The target is dTDP-4-dehydrorhamnose 3,5-epimerase.

Target sequence: MKMLRTALPGVVIVEPQVFGDERGWFMESFNAGRFEQGLQDLGLPPAGPFVQDNHSCSATGVLRGLHYQLPPHAQGKLVRVVKGSAFDVAVDIRRGSAHFGQWVGVELTADNRRQLWIPPGFAHGFLALEEDTHFLYKTTDVYARDCERAIRWDDAEIGIAWPLAGGTMPRVAAKDSAAPELKYAEAFG

Starting binder: GEEDREEILEDLLEQLREIFEGAEIEVEKAAPKGNYYVFAFNIYRYDEKTGKIDKLLIIANKKKRR

This is the structural model for those sequences.
């Protein structure tokens, strides 16, 4: 398992080790001890235990986000795609951060098997790039309705470069379309 | 300006080359957004175990230095 920094400090790409022959392949998709050691080796805070797993399936062009939970139920997320492909985005929304409002996006696919660690203090979203994209993720805290927040996916100040084919509009739930811009949102700090 | 953008790009490329040792990296400069430059990186690595070219797309923004 390799743990790779991104251009956005705190956000980490996870590359599982894959073992294979002519019959197929096997990978250890998660190992808690190796994951925590990898964060420590990068000088990053521990994630703590993952307590909830989520699974979604999305049609091509579906965009979900940007989502987060505020304290006391802030979430770290370890996300991956098990079928199809998605462009996965993390946005630093910690007001004291030198990187506040900055983002990174990573293409996660079933074929590349990469995962993204998105620590607490970051908003998360993704764009499904294929039909029937299966998105799986672990969270470090359970869903908490009173702590759940969203920021507009198309916030002009954040300026996420979503890879939308031919300038098409994404398919977005009403709740996400109604989300505030970052300047009006409750953020961290 | 363009000098500032190139300096930031060179810093990012240096970081990515350290992270993705031996990879070929292609960069596209997207239109700047407000006080931020946007860069798209296509990172290619030959995987000897599979015999395939492994591709990773990363897009990031960086604040202008002025």
């Amino acid at each position: 398992m390799k743990m790779l920094r991104t251009a956005l400090p705190g956000v980490v790409i996870v590359e599982p080790q894959v073992f294979g022959d002519e019959r197929g392949w096997f990978m250890e998709s998660f190992n808690a001890g190796r994951f925590e050691q990898g964060l420590q080796d990068l000088g990053l805070p521990p994630a703590g235990p993952f307590v909830q797993d989520n699974h979604s399936c999305s049609a091509t062009g579906v965009l979900r986000g940007l989502h987060y939970q505020l304290p006391p139920h802030a979430q770290g997320k370890l996300v991956r795609v098990v079928k199809g492909s998605a462009f996965d985005v993390a946005v630093d929304i910690r007001r004291g951060s030198a990187h506040f409002g900055q983002w990174v996006g990573v293409e996660l696919t079933a074929d590349n098997r990469r995962q993204l660690w998105i620590p607490p203090g970051f908003a998360h979203g993704f764009l499904a790039l294929e039909e029937d994209t299966h998105f799986l993720y672990k969270t470090t805290d359970v869903y908490a309705r009173d702590c759940e927040r969203a920021i507009r996916w198309d916030d002009a100040e954040i300026g996420i470069a979503w890879p939308l084919a031919g300038g098409t509009m994404p398919r977005v739930a009403a709740k996400d379309s109604a989300a505030p811009e970052l300047k009006y949102a409750e953020a961290f700090g | 300006g363009e000098e500032d953008r190139e300096e930031i790009l060179e810093d990012l490329l240096e970081q990515l080359r350290e992270i993705f040792e031996g990879a070929e990296i292609e960069v596209e400069k997207a239109a700047p957004k407000g006080n931020y430059y946007v860069f798209a990186f296509n990172i290619y690595r030959y995987d000897e175990k599979t015999g395939k070219i492994d591709k990773l797309l990363i897009i990031a923004n960086k604040k202008k230095r002025r």

Nothing here is measured in a lab: the structures are computed, and each effect is judged from the predicted interface.

## Candidate 1

What happens when the starting binder, the first reference, takes the swap L56→V?

Predicted binding is far weaker. Leucine, on the binder's third strand, rests against the target's R114, whereas the valine version cannot be placed reliably on the target. Valine is also hydrophobic, but may be too short to fill the same space.

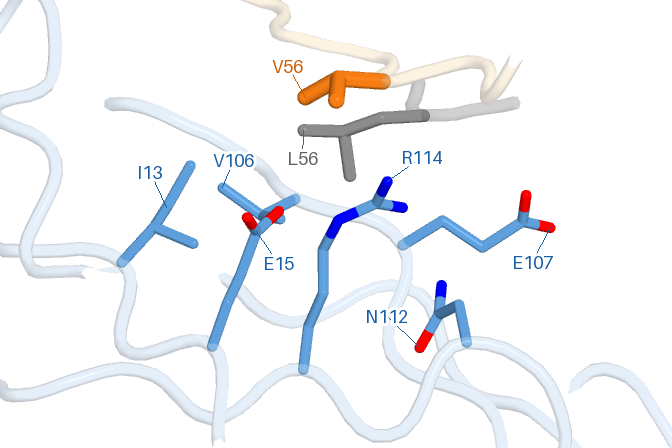
L56→V near target I13, E15, V106 and R114, with the old side chain gray, the new one orange and the target's residues blue. Only one of the repeated predictions is pictured each time, with dashes for its possible hydrogen bonds; some don't hold up in repeat predictions, and the text doesn't count them.

## Candidate 2

How does R45→K, on the binder's second strand, compare?

It ranks far lower than the reference. Arginine forms a salt bridge with target E15, despite the like charge of target K2 nearby. With lysine, the binding arrangement is uncertain. Since the charge is unchanged, arginine's reach or its broad hydrogen-bonding tip probably matters.

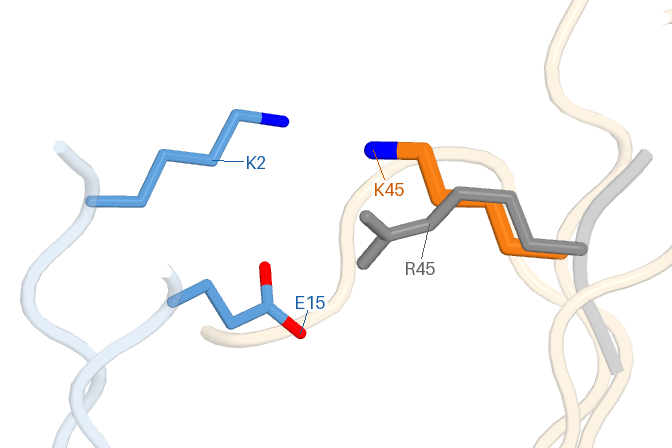
R45→K beside target K2 and E15.

## Candidate 3

What does the binder swap L56→A do?

It is expected to hurt badly. Alanine removes most of the side chain that lies against target R114, and no dependable complex emerges. As with valine, the likely cause is lost nonpolar bulk.

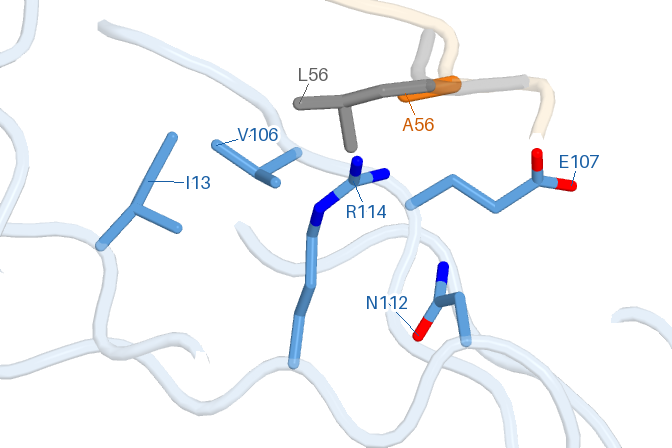
L56→A with target I13, V106 and R114.

## Candidate 4

One position along the third strand, what is the effect of L57→Y?

This candidate is expected to be a much weaker binder. Leucine touches target F87 and E107, and its backbone hydrogen-bonds to that of E107. The tyrosine version has no trustworthy placement, perhaps because a large ring crowds the paired strands.

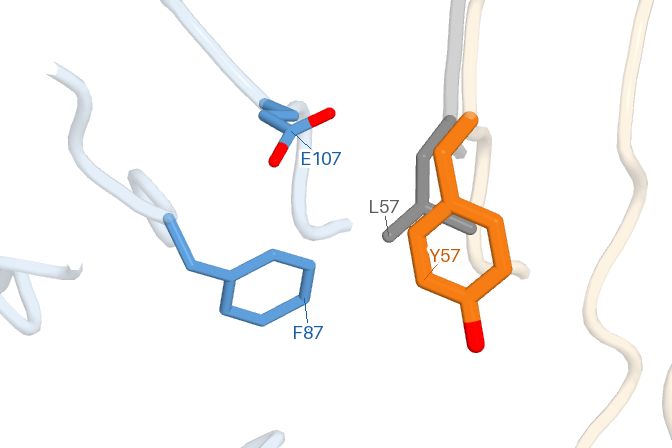
L57→Y laid onto the earlier design's pose, beside target F87 and E107.

## Candidate 5

On the same binder strand, how does A60→V fare?

It ranks higher and becomes the reference. Alanine only grazes target A7, W103 and V104, while valine sits snugly against A7 and V104. Its branched side chain suits a strand and plausibly fills a small hydrophobic gap.

Elsewhere, binder K63 gains a hydrogen bond to the backbone of target A98. Binder L57 stops packing against target E107, and binder N61 loses a backbone hydrogen bond to target Q102.

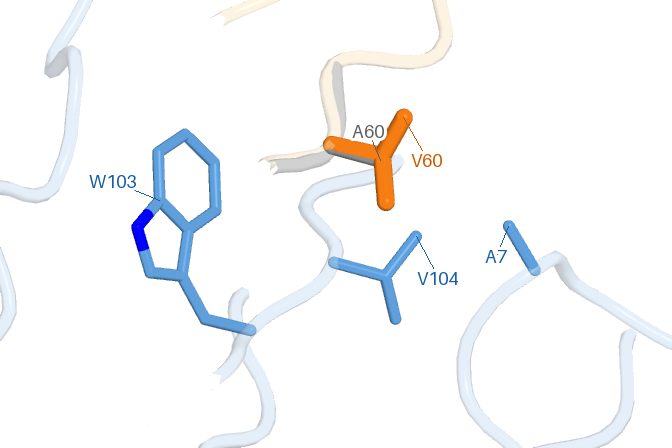
A60→V among target A7, W103 and V104.

## Candidate 6

With V60 carried forward in the binder, what follows from I59→Q?

Predicted binding is weaker. Glutamine keeps this third-strand position's contacts with target F87 and W103, and its backbone bond with target G105. However, binder L57 loses touch with F87, and binder K63 loses its bond to target A98. A polar amide probably suits these aromatic rings less well than isoleucine does.

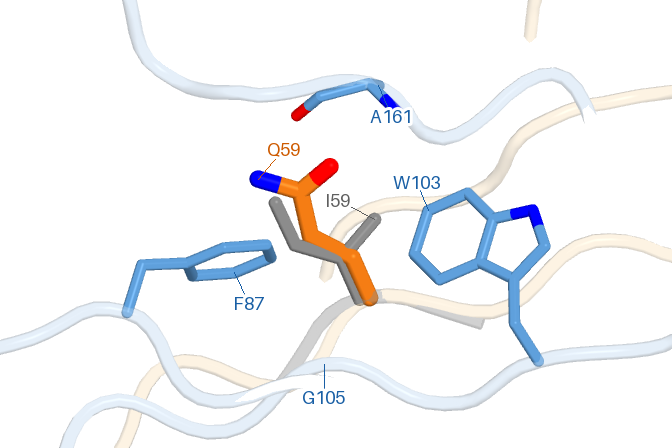
I59→Q with target F87, W103, G105 and A161.

## Candidate 7

What if binder position 56 takes a charge, through L56→R?

The candidate ranks far lower, and its position on the target is unresolved. The swap puts a positive side chain where leucine meets the target's positive R114, so repulsion may add to the loss of leucine's fit.

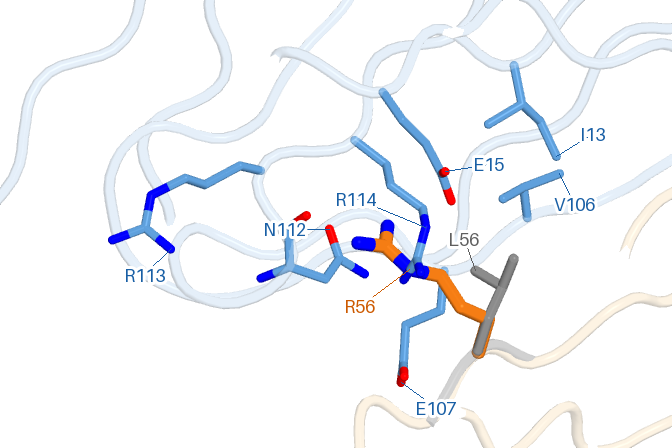
L56→R overlaid on the earlier design's pose, near target E15, E107 and R114.

## Candidate 8

How does an aromatic ring do there, with L56→Y?

Predicted binding is far weaker. Yet tyrosine keeps leucine's contact with target R114, reaches target L4 and E15, and hydrogen-bonds to E15. Binder K55 and N61 also gain hydrogen bonds, to target R114 and I158 respectively.

Meanwhile, binder D54 loses its salt bridge with R114, binder R45 is no longer near R114's like charge, and binder L57 leaves target F87. The ring may displace its neighbors at a cost the new contacts do not repay.

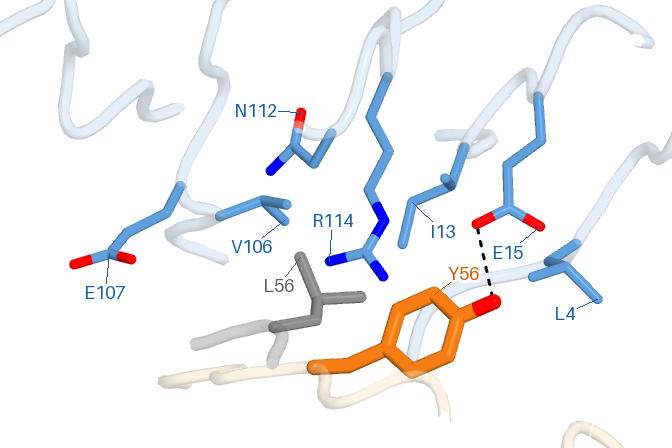
L56→Y among target L4, I13, E15 and R114.

## Candidate 9

What comes of pairing V60→L and N61→M on the binder's third strand?

The pair is expected to hurt greatly, and yields no reliable complex. In the reference, valine fits against target A7 and V104, while asparagine touches target Q102 and W103 and hydrogen-bonds to the W103 backbone. Leucine may be too large, and methionine lacks asparagine's amide, but their effects cannot be separated.

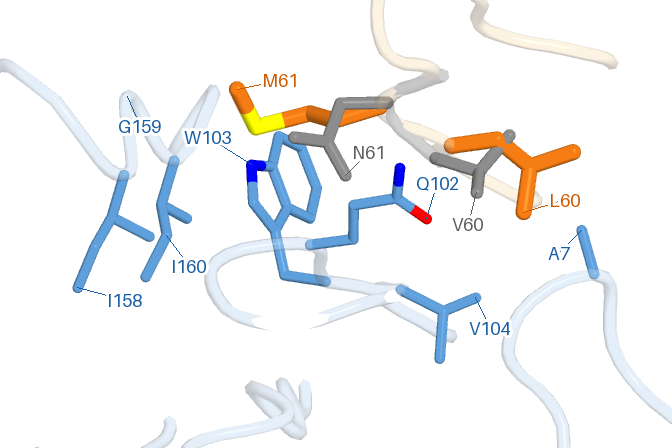
V60→L and N61→M laid onto the earlier design's pose, with target A7, Q102, W103 and V104.

## Candidate 10

Where does the binder swap R45→Y rank?

It ranks far below the reference, with no clear binding arrangement. Tyrosine removes a positive charge close to target K2 and R114, but cannot form arginine's salt bridge with target E15. Together with the lysine result, this suggests that both charge and shape count here.

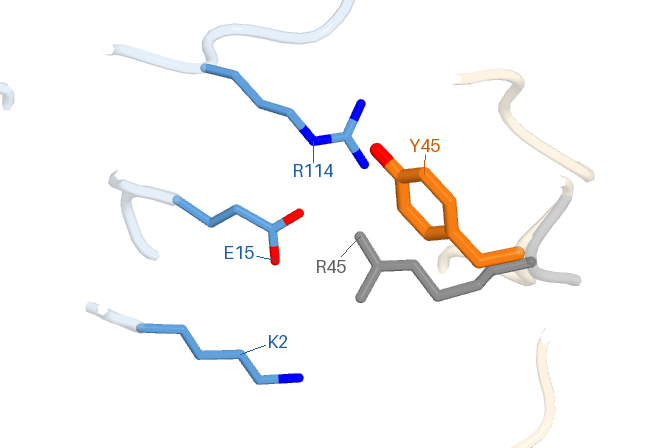
R45→Y overlaid on the earlier design's pose, near target K2, E15 and R114.

## Candidate 11

How does the binder respond to I59→L with N61→M?

It is expected to be a much weaker binder, and its placement is doubtful. Leucine reshapes the side chain lying against target F87 and W103, while methionine gives up the amide that bonds to the W103 backbone. Both pairs containing N61→M rank far lower, which casts suspicion on that swap without isolating it.

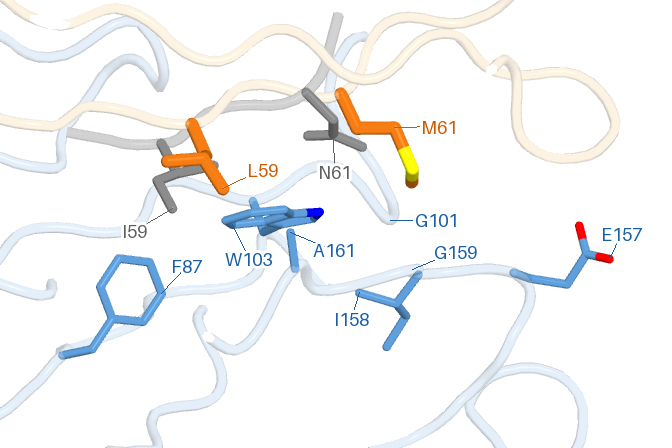
I59→L and N61→M near target F87, W103 and I158.

## Candidate 12

What do D54→A and L56→G do together on the binder's third strand?

They make predicted binding far weaker, leaving no credible model of the complex. Both original residues engage target R114, aspartate by a salt bridge and leucine by packing. Neither replacement can do the same, and glycine may also loosen the strand, though each swap's share is unknown.

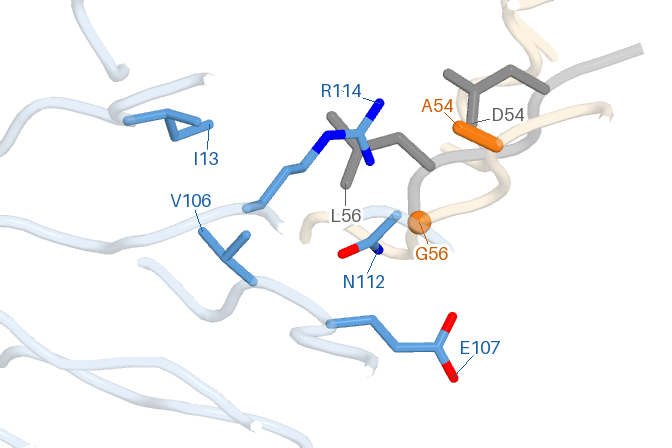
D54→A and L56→G with target I13, N112 and R114.

## Candidate 13

What is the effect of R17→K in the binder's first helix plus Y36→W on its second strand?

The pair is expected to help, and both swaps enter the reference. Neither residue at position 17 has a steady target contact. At 36, tyrosine touches target Q102 and hydrogen-bonds to the backbone of target F100. Tryptophan covers target G101 and Q102, and bonds to the backbone of target E157 instead.

Binder N61 also regains its backbone bond to Q102, while binder K63 loses its bond to target A98. The broader ring is the likelier contributor, but neither swap is tested alone.

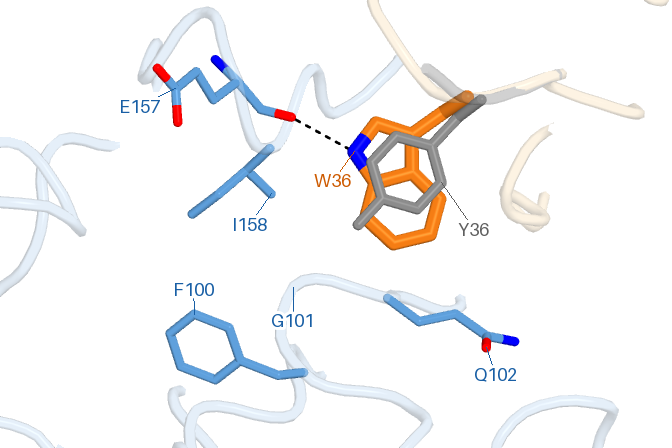
Y36→W beside target F100, G101, Q102 and E157.

## Candidate 14

On the binder's first strand, what does A31→Y bring?

Predicted binding is stronger, so this candidate becomes the reference. Alanine makes no consistent contact with the target, and tyrosine only brushes target A161. The contacts do not explain the gain.

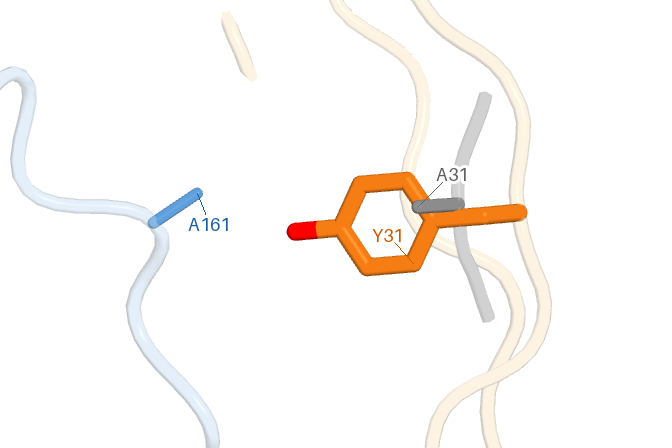
A31→Y near target A161.

## Candidate 15

How does I58→Y, on the binder's third strand, compare?

It ranks about the same and is not kept. Isoleucine skims target I13, V104, G105 and V106. Tyrosine lies against target T6, I13, V104 and V106, and hydrogen-bonds to the backbone of target A7. Binder W36 and L57 also pick up target F100 and P163, respectively. Why these added contacts bring no clear benefit is not evident.

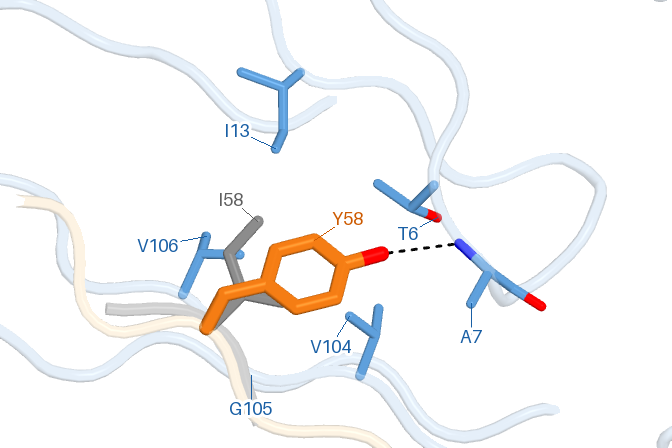
I58→Y among target T6, A7, I13, V104 and V106.

## Candidate 16

What happens when the binder takes I19→T in its first helix along with I59→M?

Predicted binding is essentially unchanged, and the reference stays. Threonine keeps the contact with target L4 but loses target R5. Methionine preserves the packing against target F87 and W103 and the backbone bond with target G105, and also reaches target A161. The swaps may each be neutral, or may offset one another.

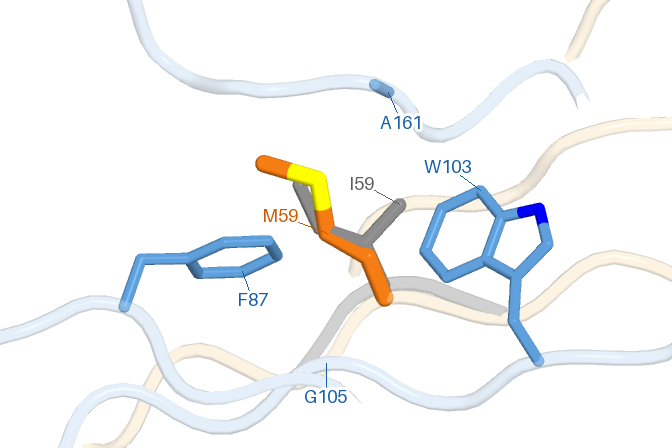
I59→M with target F87, W103, G105 and A161.

## Candidate 17

How do the polar swaps L57→Q and V60→S fare on the binder's third strand?

The candidate ranks lower and is set aside. Glutamine loses leucine's packing against target F87 and its backbone bond with target E107, only grazing that stretch of strand. Serine keeps target V104 and hydrogen-bonds to the backbone of target W103, but loses target A7.

Elsewhere, binder K55 gains a backbone bond to target R114, binder I58 settles against target I13, and binder D54 nears the like charge of target E15. Reduced hydrophobic packing is a plausible cause, though neither swap can be singled out.

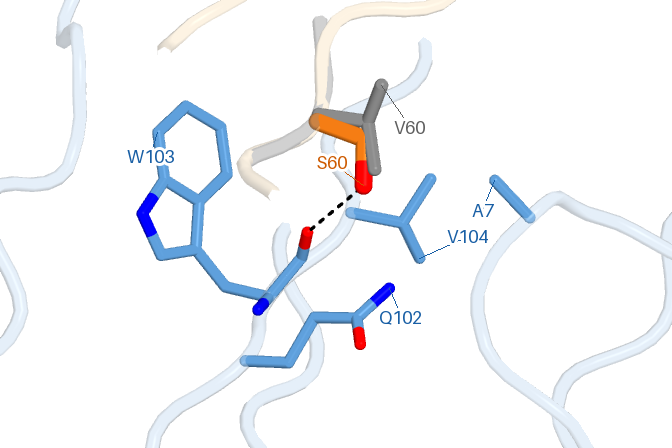
V60→S beside target A7, Q102, W103 and V104.

## The resulting design

The best design overall is candidate 14, carrying R17→K, A31→Y, Y36→W and A60→V. It ranks far higher than the starting binder, and its interface is predicted with confidence.

Final binder: GEEDREEILEDLLEQLKEIFEGAEIEVEKAYPKGNWYVFAFNIYRYDEKTGKIDKLLIIVNKKKRR

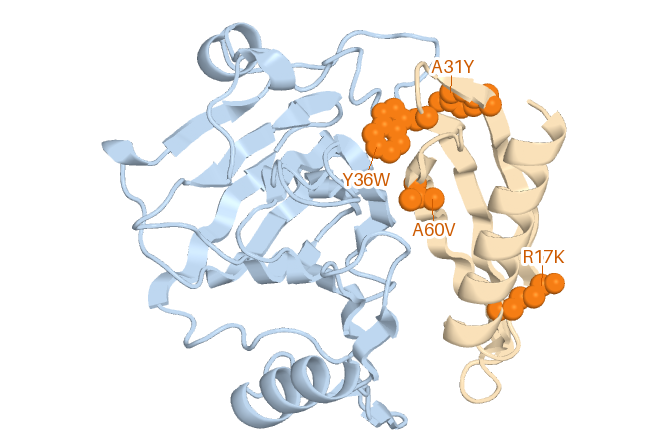
The whole final complex, with the target pale blue, the binder pale orange and the side chains that differ from the start as orange spheres.

The predictions favor a binder whose third strand pairs with the target's backbone, joining binder 57, 59 and 61 to target E107, G105 and W103. Along it they favor moderately sized hydrophobic side chains: leucine at 57 against target F87, isoleucine or perhaps methionine at 59 against target F87 and W103, and valine at 60 against target A7 and V104. Asparagine at 61 adds hydrogen bonding, although the evidence for keeping it comes only from paired swaps.

At one end of this strand pairing, the preferred binder has R45 bridging to target E15, with D54 and L56 engaging target R114. At the other, tryptophan at binder 36 appears to suit target G101, Q102 and E157, and tyrosine at 31 is favored for unclear reasons. Binder I19 and F20 cover target L4, binder K33 meets target G159, and binder V38 meets target W103, but none is tested alone.

The predictions argue against shrinking, enlarging or charging binder L56, trading R45 for lysine or tyrosine, placing tyrosine at 57, and making the strand's hydrophobic positions polar. They favor preserving the fit of this core over simply adding contacts.